Shaping a Minibinder to a Rap1a Immunity Protein Domain

The binder covers a largely helical surface on a Rap1a immunity protein domain-containing protein from Gammaproteobacteria bacterium. Aromatic and aliphatic side chains line this surface, with charged groups along its edges. Every structure here is modelled, and each effect on binding comes from calculation rather than experiment.

Target sequence: MRVTGKSIALVAALSAAPAMAAEQVATTADLLALCSVTVEDPAYPAAMGFCLGYIDAALDYHAAISAGPNNHPVTCPDDSITREEVVQVFVQASKTSAGLPGNEAPVEGVMRAVYEKWPCSGQ

Starting binder sequence: ELDEELEEYYISKEKDEFKAAGLDEKSFEAMKKAFISFAKKNNGNLLFIYKTFLQIFFSLRKLIQ

Co-folded model of the target and the binder:
């Protein structure tokens, strides 16, 4: 039936909302797209909200897991850093000539960026 | 109410895996609070958010250990 085929296409067109993009954040490239949205974009509140929330959660998990026995932190930022600063470090790392591997889990891209920015001292 | 619902969801899905990883109670509570905070701010599919946080956990454990 023609209606069934058209209904599928119409549903796909209607589902282009930012909420669907949030449910598809599987890779570093996906998170970078959200973190790179500019304040002038109508999607900014939702995209940056997810970005900041994800990075905040990644840092909280990093701290909790690093406290475990025989574990060592990936990154050692000073006490004054903000999650907004980490977002900028992540976005800037993607713009270097080395870049970030876009197919990794999003947290792995974040950790590569913060490892380079705030390395832990040798011990 | 919402905090309680999210907390029960988190506990029902993950308590054994986090304890098996050797994390103490303070670490588990910190991770639970991060999940609840994110879920409240990002009004999305709860299963997706939980899977996202599982991925964070296992990726970071791999990197830190």
């Amino acid at each position: 039936m023609r209606v069934t085929g058209k209904s599928i296409a119409l549903v796909a067109a209607l589902s282009a909302a930012p909420a669907m993009a949030a449910e598809q954040v599987a890779t570093t490239a996906d998170l970078l797209a959200l973190c790179s949205v500019t304040v002038e974009d109508p999607a900014y509140p939702a995209a940056m909200g997810f970005c900041l929330g994800y990075i905040d959660a990644a840092l909280d998990y990093h701290a909790a897991i690093s406290a475990g026995p025989n574990n060592h932190p990936v990154t050692c930022p000073d006490d004054s850093i903000t999650r907004e600063e980490v977002v900028q470090v992540f976005v800037q790392a993607s713009k270097t000539s080395a870049g970030l591997p876009g197919n990794e889990a999003p947290v792995e891209g974040v950790m590569r960026a913060v490892y380079e920015k705030w390395p832990c001292s040798g011990q | 109410e919402l905090d309680e619902e999210l907390e029960e969801y988190y506990i029902s899905k993950e308590k054994d895996e986090f304890k098996a990883a050797g994390l103490d109670e303070k670490s588990f509570e910190a991770m639970k609070k991060a999940f609840i905070s994110f879920a409240k701010k990002n009004n999305g599919n709860l299963l997706f958010i939980y899977k996202t946080f599982l991925q964070i956990f296992f990726s970071l454990r791999k990197l830190i250990q």

The 65-residue binder lays its second and third helices along the target helix bearing Phe50, Tyr54, Tyr61 and Ile65, and also reaches target Val107, Glu108 and Met111. Below, substituted residues always belong to the binder and their contact partners to the target.

The first trial changes phenylalanine 38 to methionine and phenylalanine 48 to tryptophan. Phe38, in the second helix, rests on Phe50, Gly53 and Tyr54; Phe48, in the third, meets Ala22, Glu23 and Phe50. Predicted affinity decreases sharply, and no reliable binding arrangement emerges. Disturbing both rings around target Phe50 may spoil the fit.

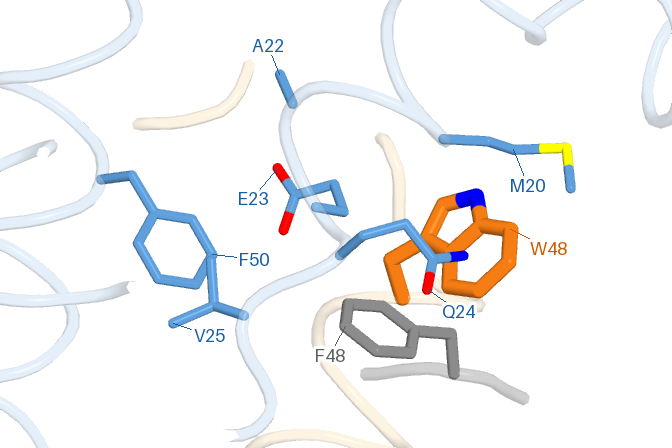
Phenylalanine 48 to tryptophan near target Ala22, Glu23 and Phe50, with the old side chain gray, the new one orange and target residues blue. Only one of the repeated predictions is pictured each time, with dashes for its possible hydrogen bonds; the text follows the consensus of the predictions, so the two can differ.

Next come isoleucine 56 to phenylalanine and lysine 62 to asparagine, both in the third helix. Ile56 nestles among Tyr54, Tyr61 and Val107, while Lys62 forms a salt bridge with Glu108. The variant comes out far behind in the prediction and cannot be placed reliably. Crowding by the ring or loss of the charge pair could be responsible.

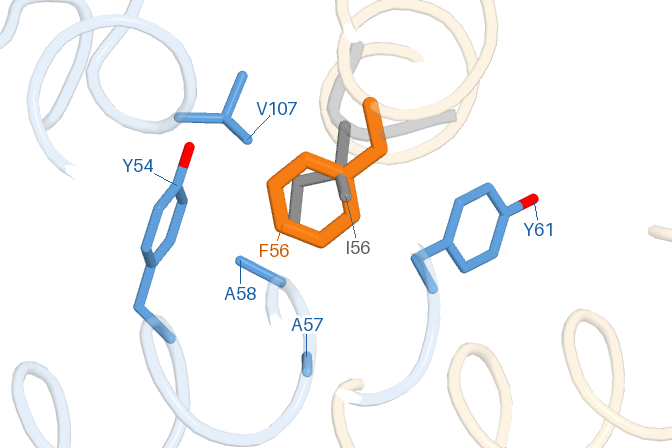
Isoleucine 56 to phenylalanine among target Tyr54, Tyr61 and Val107.

Isoleucine 64 to valine shortens a residue near the binder's end that touches His62, Ile65, Ser66, Asn71 and His72. This substitution is expected to enhance affinity and is kept. Val64 retains Ser66 and Asn71 and forms a backbone-to-backbone hydrogen bond with His72, while binder Met31 gains contact with Ile65. The smaller side chain probably lets the main chains approach each other.

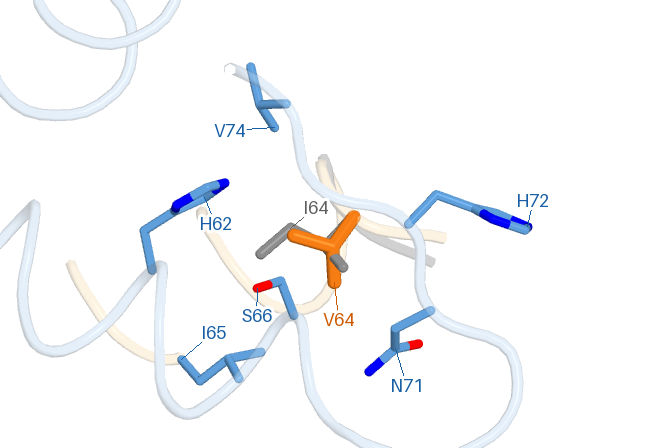
Isoleucine 64 to valine beside target Ser66, Asn71 and His72.

The next trial combines serine 27 to asparagine with serine 37 to lysine in the second helix. Ser27 touches Ala64 and hydrogen-bonds to its backbone; Ser37 has no stable partner. Predicted affinity increases, and both join the best design so far. Asn27 stays against Ala64 without the hydrogen bond, and Lys37 forms a salt bridge with Asp56. That bridge may outweigh repulsion from nearby target Arg83, although neither substitution is tested alone.

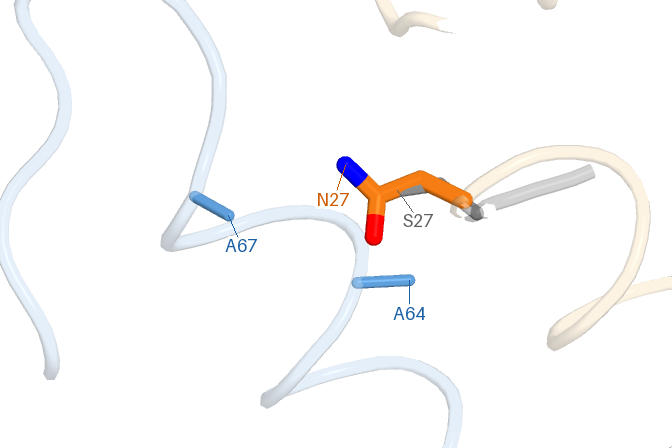
Serine 27 to asparagine near target Ala64 and Ala67.

Leucine 2 to methionine alters a loop residue with no lasting target contact. By the model, the variant is less likely to bind, so Leu2 stays. Met2 also has no partner, and binder Asn42 loses its contact with Phe50. The contacts do not explain this distant effect.

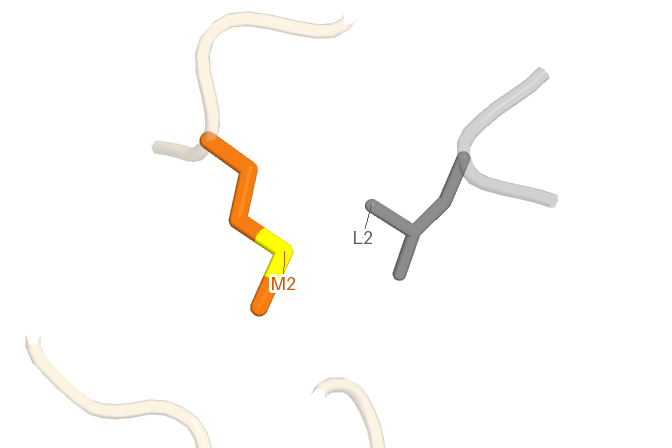
Leucine 2 to methionine, with the old binder overlaid on the new pose and no target residue close enough to draw.

Lysine 41 to arginine is then paired with phenylalanine 53 to leucine. Lys41, in the second helix, lies near the like-charged Arg83; Phe53, in the third, covers Ala57 and Tyr61. The pair is expected to reduce affinity greatly. Arg41 reaches Gly53 and bridges to Asp56, and binder Lys37 adds a bridge to Asp60, but Leu53 touches only Tyr61. Added charge pairs may be unable to replace the ring's packing.

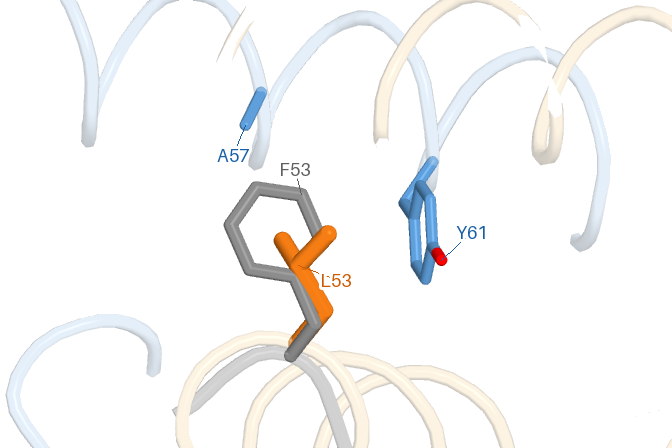
Phenylalanine 53 to leucine beside target Ala57 and Tyr61.

Isoleucine 56 to phenylalanine returns, now with leucine 63 to aspartate, which replaces a third-helix contact with Met111. Predicted affinity falls steeply. The binder shifts, Phe56 leaves the target tyrosines for Val107, Glu108 and Met111, and Asp63 finds no partner. The ring may be too bulky for its original site, and a carboxylate is a poor match for methionine.

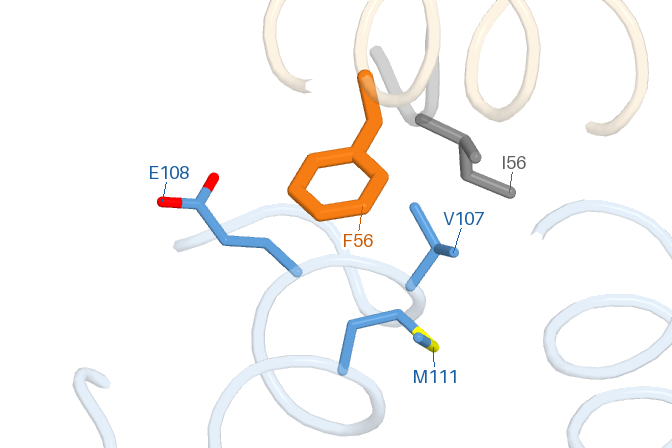
Isoleucine 56 to phenylalanine near target Val107, Glu108 and Met111, with the old binder overlaid on the new pose.

Another trial makes tyrosine 10 to lysine, leucine 23 to isoleucine and phenylalanine 53 to leucine. Tyr10, in the first helix, hydrogen-bonds to Tyr61, loop residue Leu23 touches Ile65, and Phe53 covers Ala57 and Tyr61. The prediction puts this variant far behind. Lys10 and Ile23 disengage, Leu53 keeps only Tyr61, and binder Ser59 loses Glu108. Thinner coverage of the target helix is a plausible cause.

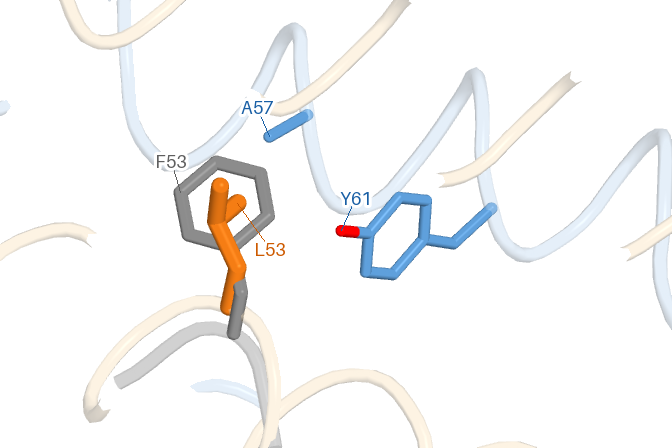
Phenylalanine 53 to leucine with target Ala57 and Tyr61.

Phenylalanine 38 to leucine, asparagine 42 to tryptophan and glutamine 55 to arginine follow. Phe38 and the loop residue Asn42 share Phe50, while Gln55, in the third helix, touches Ala105. The model finds binding much less likely. Trp42 keeps Phe50 and Arg55 hydrogen-bonds to the Val25 backbone, but Leu38 holds only Gly53. Losing the aromatic packing on Phe50 and Tyr54 may be the main cost.

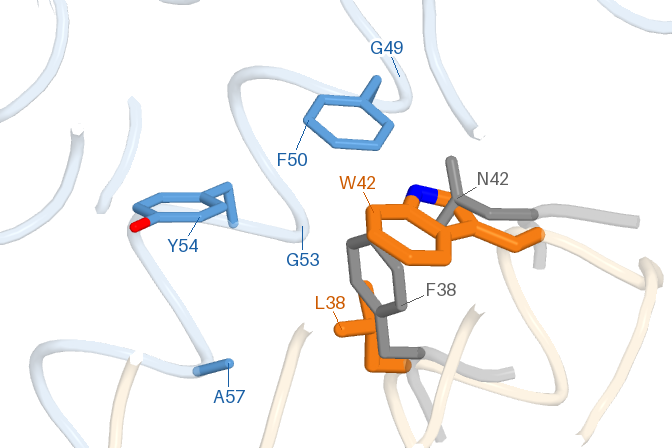
Phenylalanine 38 to leucine and asparagine 42 to tryptophan near target Phe50, Gly53 and Tyr54.

The next substitutions are lysine 37 to leucine, isoleucine 56 to valine and leucine 60 to methionine. Lys37 pairs with Asp56, Ile56 sits between the tyrosines, and Leu60, in the third helix, contacts Tyr61, His62, Ile65, Val107 and Met111. A large decrease in affinity is predicted. Val56 keeps its partners, but Leu37 loses the salt bridge, Met60 misses Tyr61 and Val107, and binder Lys62 parts from Glu108. Both charge pairing and nonpolar fit appear to suffer.

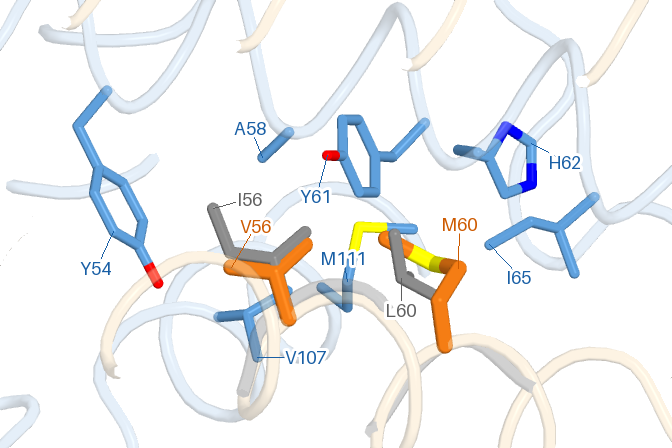
Leucine 60 to methionine and isoleucine 56 to valine around target Tyr54, Tyr61, Val107 and Met111.

Glutamate 5 to proline, asparagine 43 to phenylalanine and lysine 62 to arginine are tried together. Of the old residues, only Lys62 has a steady partner, Glu108. This combination is expected to reduce affinity substantially. The binder moves, Phe43 lands on Ile65 and Asn71, and Arg62 makes no bridge. Proline may disturb the first helix, or the new ring may favor a different placement.

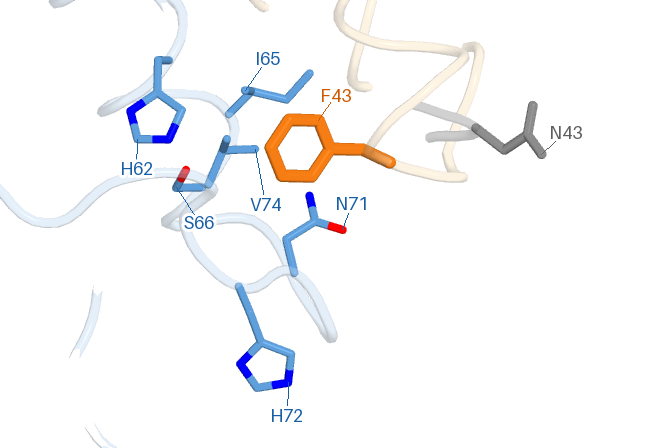
Asparagine 43 to phenylalanine near target Ile65 and Asn71, with the old binder overlaid on the new pose.

Phenylalanine 53 to leucine, glutamine 55 to asparagine and leucine 60 to alanine shrink third-helix residues that touch Tyr61, Ala105 and the patch around Val107, respectively. Predicted affinity drops markedly, with no dependable model of the complex. Alanine probably leaves a cavity, compounding the loss of the ring.

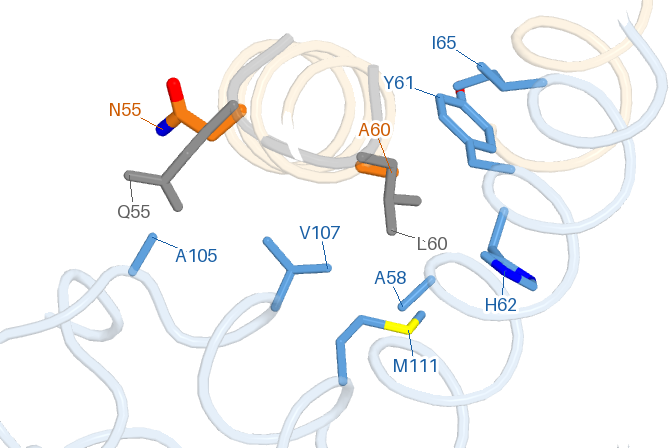
Leucine 60 to alanine and glutamine 55 to asparagine near target Tyr61, Ala105, Val107 and Met111.

Lysine 37 to tyrosine, isoleucine 56 to phenylalanine and leucine 63 to phenylalanine put rings where the binder meets Asp56, the tyrosines and Met111. The design comes out far behind in the prediction, without a trustworthy placement. Every variant carrying Phe56 has fared poorly, which suggests limited room there, although it never appears alone.

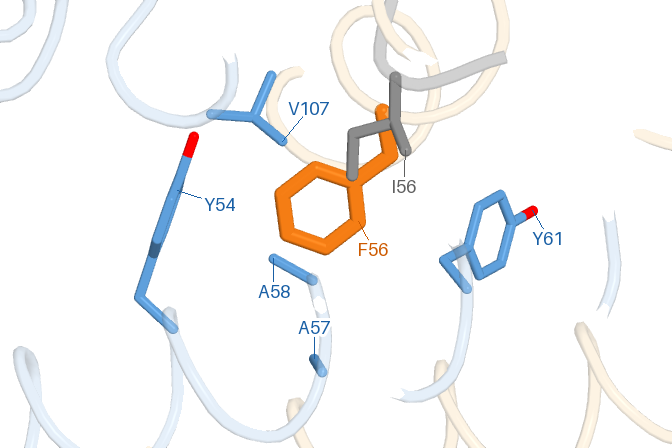
Isoleucine 56 to phenylalanine beside target Tyr54, Ala58, Tyr61 and Val107.

Phenylalanine 57 to leucine accompanies arginine 61 to leucine in the third helix. Phe57 lies on Tyr61 and Ile65, and Arg61 only grazes Ile65. By the model, the variant is far less likely to bind. Leu57 keeps both partners and Leu61 settles against Ile65, so the contacts offer little explanation. The ring may supply a fit that leucine cannot.

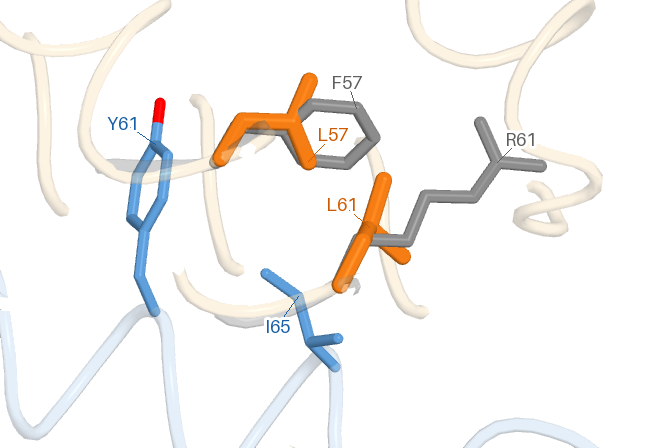
Phenylalanine 57 to leucine and arginine 61 to leucine near target Tyr61 and Ile65.

Tyrosine 10 to isoleucine, asparagine 42 to isoleucine and arginine 61 to proline replace residues that meet Tyr61, Phe50 and, lightly, Ile65. Predicted affinity decreases heavily. Ile10 loses the hydrogen bond, Ile42 keeps Phe50, and Pro61 touches Tyr61 and Ile65. The binder shifts, drawing its Asn27 and Met31 off Ala64, perhaps because proline distorts the third helix.

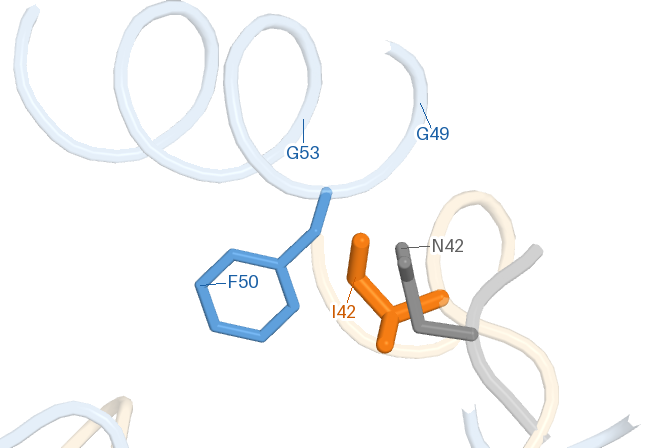
Asparagine 42 to isoleucine near target Gly49, Phe50 and Gly53.

A further trial joins glutamate 14 to methionine, lysine 41 to arginine and arginine 61 to leucine. Glu14, in the first helix, has no steady partner, Lys41 lies near Arg83, and Arg61 brushes Ile65. The variant comes out ahead in the prediction, and all three are kept. Arg41 rests on Gly53, still near Arg83, while Met14 stays clear of the target and Leu61 remains marginal. Elsewhere in the binder, Lys37 adds Asp60, Phe38 adds Ala57 and Gln55 hydrogen-bonds to the Ala26 backbone; Tyr10 and Phe57 lose Tyr61, and Phe53 loses Ala57.

No single substitution can take the credit. Arg41 and Leu61 each appeared earlier beside a phenylalanine-to-leucine substitution, so the missing rings probably caused those setbacks.

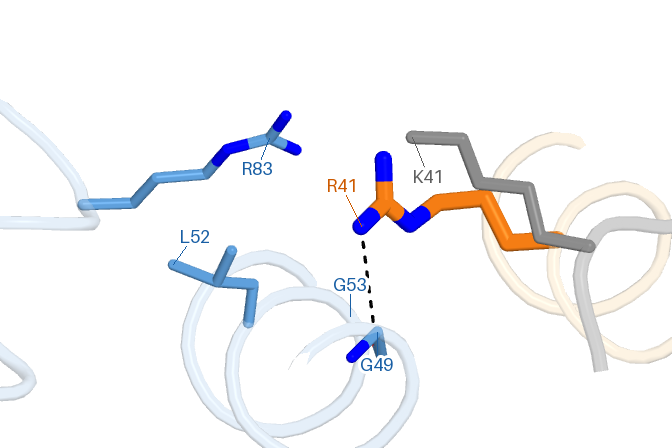
Lysine 41 to arginine near target Gly53 and Arg83.

This design, carrying Met14, Asn27, Lys37, Arg41, Leu61 and Val64, is the best overall. Its interface is modelled with confidence, and its predicted affinity is far above that of the start.

Final binder sequence: ELDEELEEYYISKMKDEFKAAGLDEKNFEAMKKAFIKFAKRNNGNLLFIYKTFLQIFFSLLKLVQ

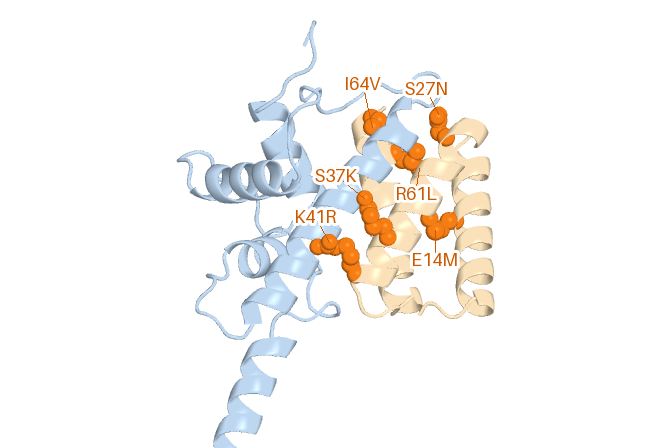
The final complex, with the target pale blue, the binder pale orange and side chains differing from the start as orange spheres.

The predictions favor a close-fitting nonpolar center. They support phenylalanines at binder positions 38 and 48 around target Phe50, and at 53 and 57 by target Tyr61 and Ile65. Branched aliphatic residues suit binder positions 56, 60 and 63, over the patch from target Tyr54 to Val107 and Met111. At the edges, they favor lysine at 37 for target Asp56 and Asp60, serine at 59 for target Glu108, and valine at 64, where the backbone meets target His72.

Though mostly drawn from combined substitutions, the predictions argue against replacing those phenylalanines, placing a ring at 56, shrinking 60, charging 63 or putting proline in the helices. Added salt bridges appear to help only while the central packing holds.